A two-helix minibinder against a bacterial DUF5678 domain-containing protein

A phenylalanine near the N-terminus marks one end of the site on this target, a bacterial DUF5678 domain-containing protein. From there the surface runs along a helix, over a proline-containing turn and onto a strand, with charged side chains around its edges.

Target sequence, possibly one domain of the full protein: MNKQELFEKNLVLTTEFSRYVLEHPEVAKRIPKDAVVVILPEYDQELAEENLKIAKARREKDQPLVLVKVEKLAPVRKSRLVRPKVEIASV

Starting binder, 65 residues: EEEEEEEEVFKEGLEQFEQFVDELAARNAEARKDVSEDDDLDEKKKWARRAASWFLDFMEYILKQ

A model of the two together, with the target as the first chain:
């Protein structure tokens, strides 16, 4: 997995988890403030392995390691446009 | 040359994430103007920012690889 792909996929995961915490603050209350938090997508083993590797490399001695295991993402919402018509004006 | 273009793309992605966090905070502040229970909204904003802070360093580490 190249660096750009790793970055873009993690951007999606971190954005979605931040959104989730906004709706479920009880989850954030259970996480120690100095913890290393890592998201592990079970549907993408290569990404999960890379994320865990990064988390372990960044973890300092005695820091808690918190795993956020994600079974799947809900489908990305598509455009809300319904059958738009695209025309080139002949004027 | 390619390395500089790649760095610029990743830097832009980090800025988009920070803007997303700021937009979340702003939406929470606007909801509070609806009156209601201020402390609950403040707590949600605090937790959203806390979650973002966990990942900003993680994302920056990826850029440095």
């Amino acid at each position: 997995m190249n660096k750009q792909e790793l970055f873009e996929k993690n951007l999606v995961l971190t954005t979605e988890f931040s959104r989730y915490v906004l709706e479920h603050p009880e989850v954030a209350k259970r996480i120690p403030k100095d913890a290393v938090v890592v998201i592990l997508p079970e549907y993408d083993q290569e990404l999960a392995e890379e994320n865990l590797k990064i988390a372990k490399a960044r973890r300092e001695k005695d820091q808690p390691l918190v795993l956020v295991k994600v079974e799947k993402l809900a489908p990305v919402r598509k455009s809300r446009l319904v059958r738009p018509k695209v025309e080139i004006a002949s004027v | 040359e390619e390395e500089e273009e790649e760095e610029e793309v990743f830097k832009e992605g980090l800025e988009q994430f920070e803007q997303f966090v700021d937009e979340l905070a702003a939406r929470n502040a606007e909801a509070r103007k609806d009156v209601s229970e201020d402390d609950d909204l403040d707590e949600k904003k605090k937790w959203a920012r806390r979650a973002a802070s966990w990942f900003l360093d993680f994302m920056e580490y990826i850029l440095k690889q």

All structures and outcomes here were computed, so every statement about binding is a prediction and none is a measurement. Each round applied its swaps to the template, meaning the best design so far. Swapped residues belong to the binder, and the partners they touch belong to the target.

Round 1. The swaps F10->L/G13->R/F17->W/D57->K were made on the starting design, which had no reliable bound model from which to read contacts. Predicted affinity rose, and the variant became the template. L10 and R13 lay against F7, R13 formed a salt bridge with E8, and W17 covered L11 and T14 while hydrogen-bonding to T15. K57 only grazed R58. The binder's first helix probably gained a foothold by matching both nonpolar and polar groups, though no swap was tested alone.

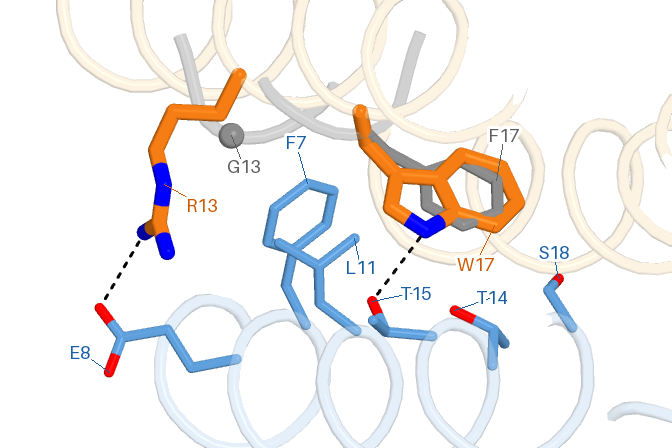
F17->W and G13->R near target F7, E8, L11 and T15, with old side chains gray, new ones orange and target residues blue. These views use one predicted model apiece and draw its polar contacts as dashes; the text follows the consensus of the predictions, so the two can differ.

Round 2. K57->W replaced the lysine that grazed R58. Predicted affinity fell, so K57 stayed. The binder could no longer be placed with confidence, a result that the loss of so faint a contact does not explain.

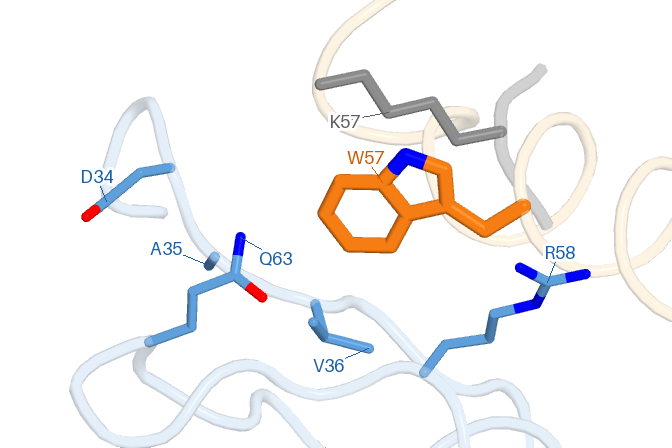
K57->W near target D34, V36 and R58.

Round 3. Q65->H changed the binder's last residue, which lightly touched K3. Predicted affinity held level and the template was kept. Histidine touched K3 just as lightly, suggesting that this end contributed little.

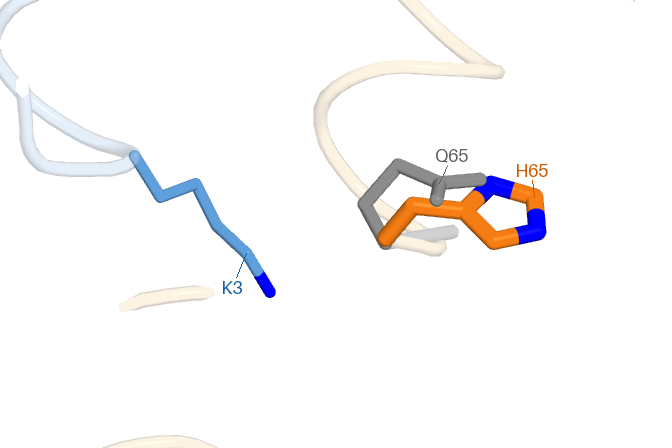
Q65->H beside target K3.

Round 4. E1->S/R13->M/W47->D altered a terminus with no lasting partner, the arginine on F7 and E8, and a tryptophan lying across P25, A28 and K29. There was little change in predicted affinity, and the swaps were dropped. M13 rested on L11, D47 only brushed P25 and A28, and binder F58 left V38. A new salt bridge from binder E7 to K3 and relief of the repulsion between binder R50 and K33 may have offset the losses.

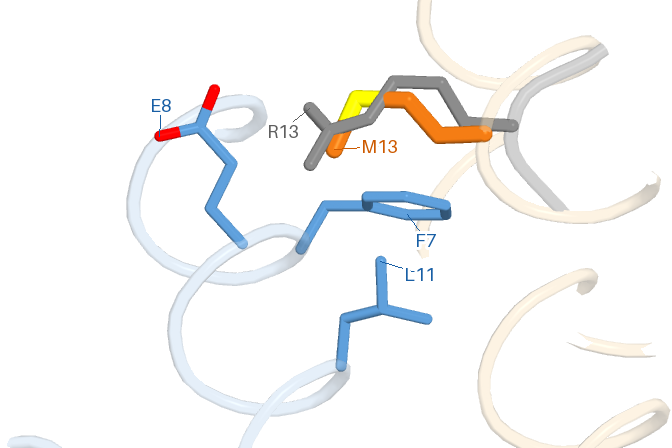
R13->M with target F7, E8 and L11.

Round 5. In A25->I/L63->I, the alanine had just reached L22, while the leucine had met F7 and made a backbone hydrogen bond to K3. The pair raised predicted affinity and was carried forward. I25 now packed against L22, I63 kept the leucine's contacts, and binder R32 gained a salt bridge with E23. Better coverage of L22 by a larger nonpolar side chain is a plausible cause, but the two swaps were not separated.

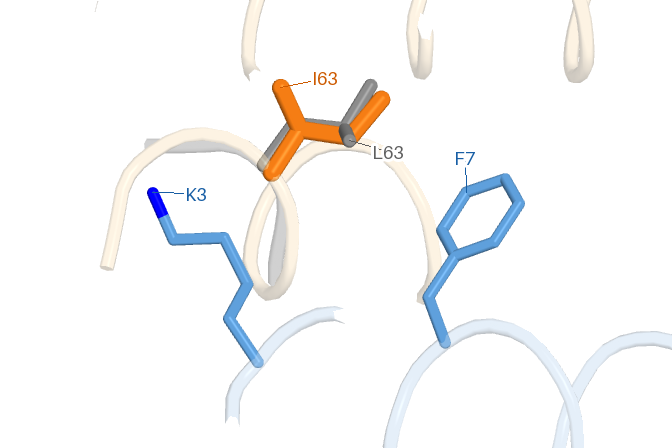
L63->I next to target K3 and F7.

Round 6. L10->M/R13->K/W47->D/F55->N changed residues touching, respectively, K3 and F7; F7 and E8; P25, A28 and K29; and T14, F17, V37 and I39. Predicted affinity stayed about where it was, and the template stood. M10 and K13 kept their predecessors' partners, and D47 added a salt bridge with K29. N55 gave up most of the ring's contacts but hydrogen-bonded to S18 and the T14 backbone, so polar gains may have balanced lost nonpolar packing.

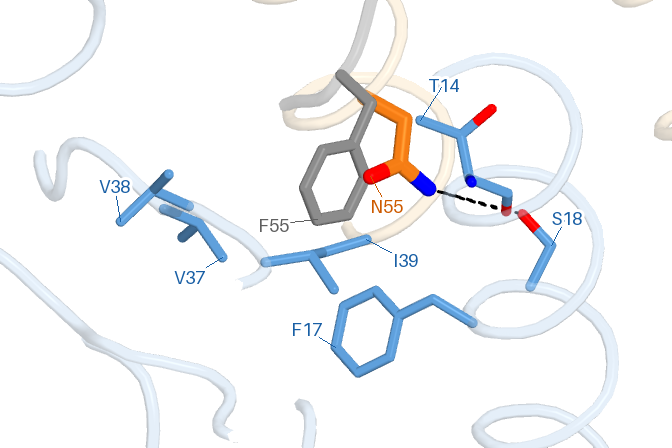
F55->N among target T14, F17, S18, V37 and I39.

Round 7. R27->L/A48->E/A52->R replaced an arginine without a steady partner and two alanines, one against L22 and one just touching S18. Predicted affinity fell sharply, and none was kept. No dependable complex emerged. Long charged side chains probably fitted poorly where the binder's second helix ran close to the target.

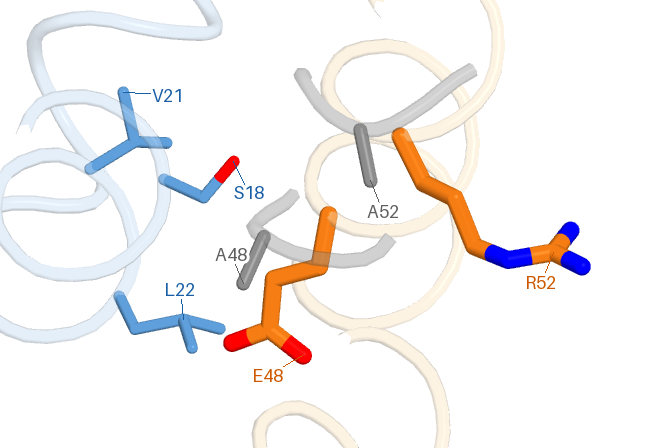
A48->E and A52->R facing target S18, V21 and L22.

Round 8. E43->K/W54->L/F55->I/F58->R changed the glutamate paired with K29 and three aromatic residues. W54 had covered A28, I31 and V37, F55 the patch around F17, and F58 had met N10, V38, N51 and I54. A steep fall in predicted affinity left the template unchanged. The binding geometry became uncertain, perhaps because nonpolar surface was lost just as a charge was reversed beside K29.

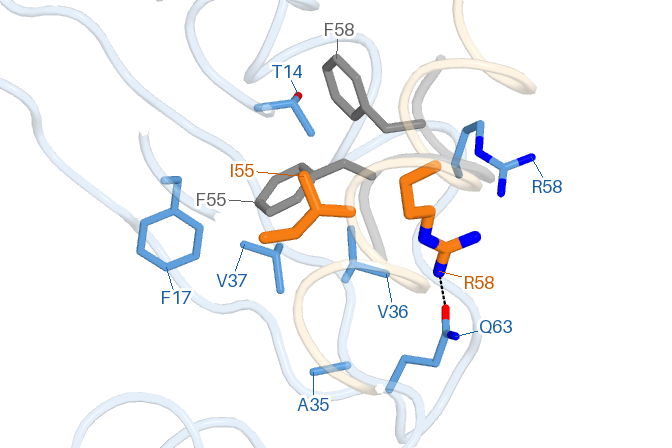
F58->R and F55->I near target T14, F17, V37 and R58.

Round 9. A48->M/F55->W/F58->E revisited the alanine on L22 and the same two phenylalanines. The set was discarded after a large fall in predicted affinity. There was no trustworthy model of the new contacts. Crowding at binder positions 48 and 55 is one possible cause, and charge at 58 is another.

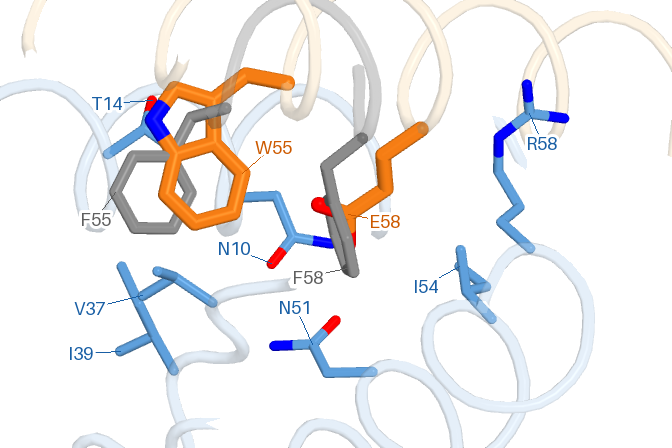
F58->E and F55->W near target N10, T14, I39 and I54.

Round 10. E6->A/L10->F/I25->V/A52->P altered residues that, in order, grazed K3 and Q4, rested on K3 and F7, covered L22, and brushed S18. Predicted affinity fell far below that of the template, which was retained. The variant had no clear placement. Proline is a reasonable suspect because it disrupts helical hydrogen bonding, although the other swaps may have contributed.

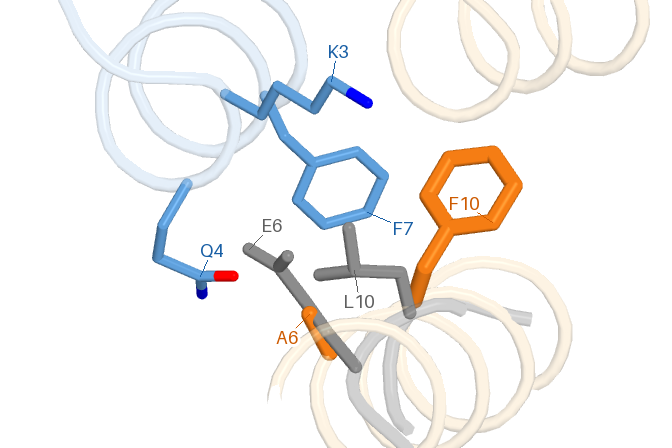
L10->F and E6->A with target K3, Q4 and F7.

Round 11. F58->Q alone replaced the ring lying against N10, V38, N51 and I54. Predicted affinity rose, and Q58 entered the template. Its amide hydrogen-bonded to N10, binder A48 and A52 gained backbone hydrogen bonds with S18, and binder W54 reached F17, although some packing on L22 was lost. A slimmer, neutral side chain may have suited this partly polar spot and let the helix settle differently. Arginine and glutamate had appeared here only alongside other swaps, so their own effects remained unknown.

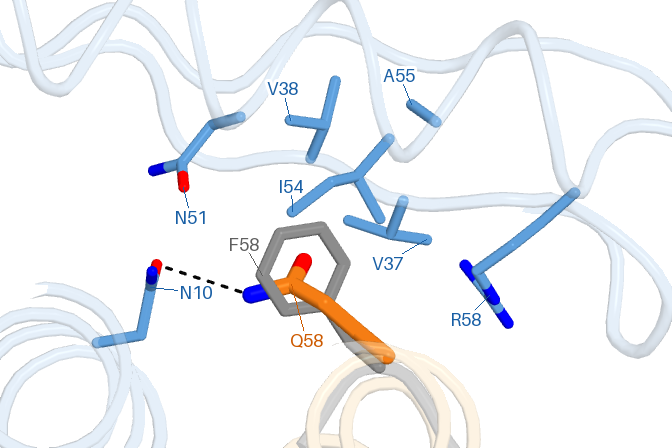
F58->Q among target N10, V38, N51 and I54.

Round 12. N28->F exchanged an asparagine that skimmed R19 and L22. The result was a rise in predicted affinity and a new template. F28 lay over L22 and E23, and binder I25 regained its contact with L22. The ring probably shielded that leucine from water better than the small amide had.

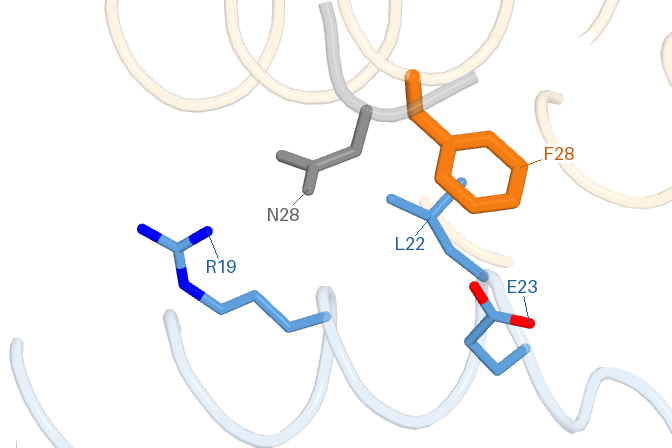
N28->F opposite target R19, L22 and E23.

Round 13. A29->I/M59->L changed an alanine with no regular partner and a methionine set among F7, N10 and L11. Both were adopted, as predicted affinity rose. I29 stayed off the target, and L59 kept the same neighbors. Binder W54 gained a hydrogen bond to the K33 backbone but left F17, and binder Q58 lost its bond to N10. These mixed changes do not clearly explain the gain.

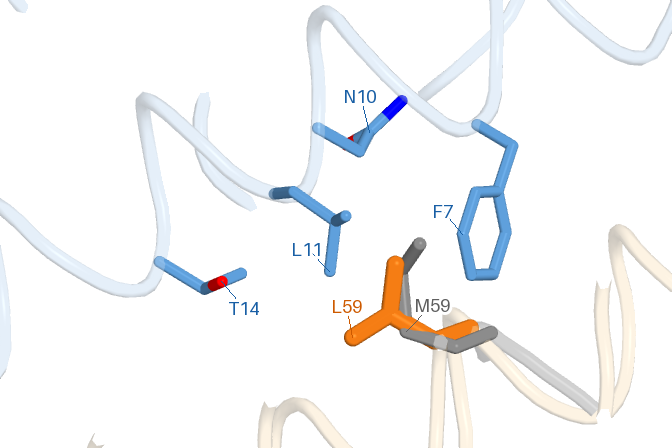
M59->L with target F7, N10, L11 and T14.

Round 14. R13->L/R50->Y replaced two arginines, the first lying on F7 and L11 and paired with E8, the second against the like-charged K33. Predicted affinity fell heavily, and both arginines stayed. L13 retained only F7, Y50 scarcely reached P32 and K33, and binder W54 lost its bond to the K33 backbone. Losing the E8 salt bridge may have mattered, but round 4 had tolerated that in another combination.

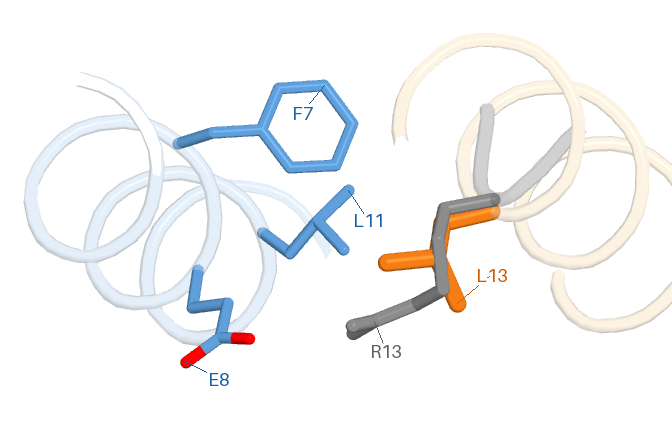
R13->L beside target F7, E8 and L11.

Round 15. V21->K/I62->V involved a valine just touching S18 and an isoleucine nestled among L6, F7, N10 and I54. The fall in predicted affinity was large, and the template remained. No bound arrangement could be trusted. Lysine may have brought bulk and charge too near the target helix, or the shorter valine may have underfilled its pocket.

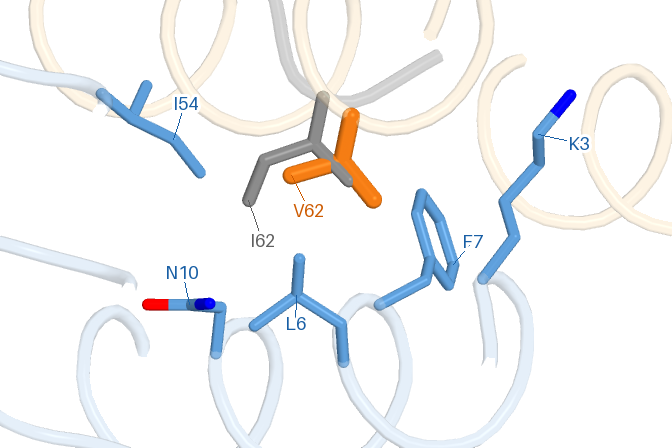
I62->V among target L6, F7, N10 and I54.

Round 16. E2->P/E6->L/K44->I replaced a glutamate without a stable contact, another resting on K3, and a lysine lying on L22 and P25. Predicted affinity rose, and all three were kept. Binder L6 covered K3 and Q4, while I44 held the lysine's partners with a wholly nonpolar side chain, plausibly a better match. Binder E3 paired with K3, binder W17 regained T14 and binder L24 reached L22, although binder E43 lost its salt bridge with K29. No single swap can take the credit.

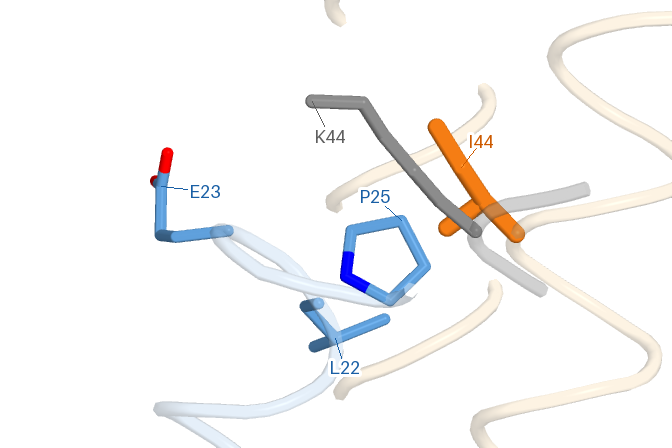
K44->I near target L22, E23 and P25.

The round 16 design was the best overall, with predicted affinity far above the start and a confidently modelled interface.

Final binder: EPEEELEEVLKERLEQWEQFVDELIARFIEARKDVSEDDDLDEIKKWARRAASWFLKQLEYIIKQ

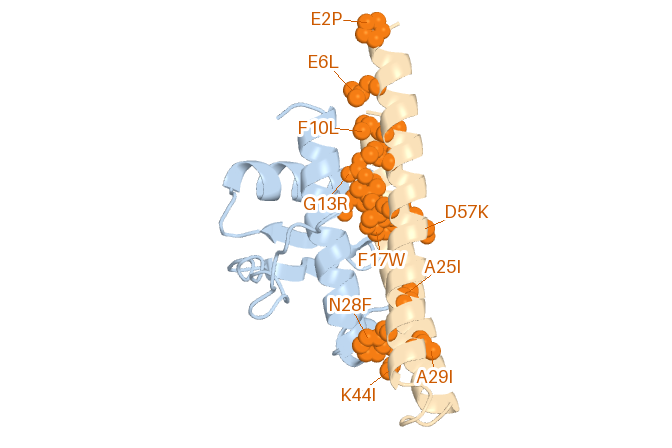
The whole final complex, with the target pale blue, the binder pale orange and side chains that differ from the start as orange spheres.

The predictions favored nonpolar cover at both ends of the target's first helix. Binder L10, L59, I62 and I63 surrounded target F7, while binder L24, I25, F28, I44 and A48 enclosed target L22. Between them, binder W17 offered both a broad ring and hydrogen bonding to target T14 and T15. Binder W54 and F55 covered the strand around target V37, and at binder position 58 glutamine was preferred to phenylalanine. At the edges, binder E3, R13 and R32 met opposite charges on target K3, E8 and E23. Only Q58 and F28 were shown to raise predicted affinity on their own, and binder positions 47 and 55 tolerated polar residues in combination with other swaps.

The predictions disfavored tryptophan at binder position 57. On evidence from combined swaps only, they also argued against enlarging A48 or A52, putting proline within the second helix, replacing several of its aromatics at once, removing R13 and R50 together, and pairing lysine at 21 with a shorter side chain at 62.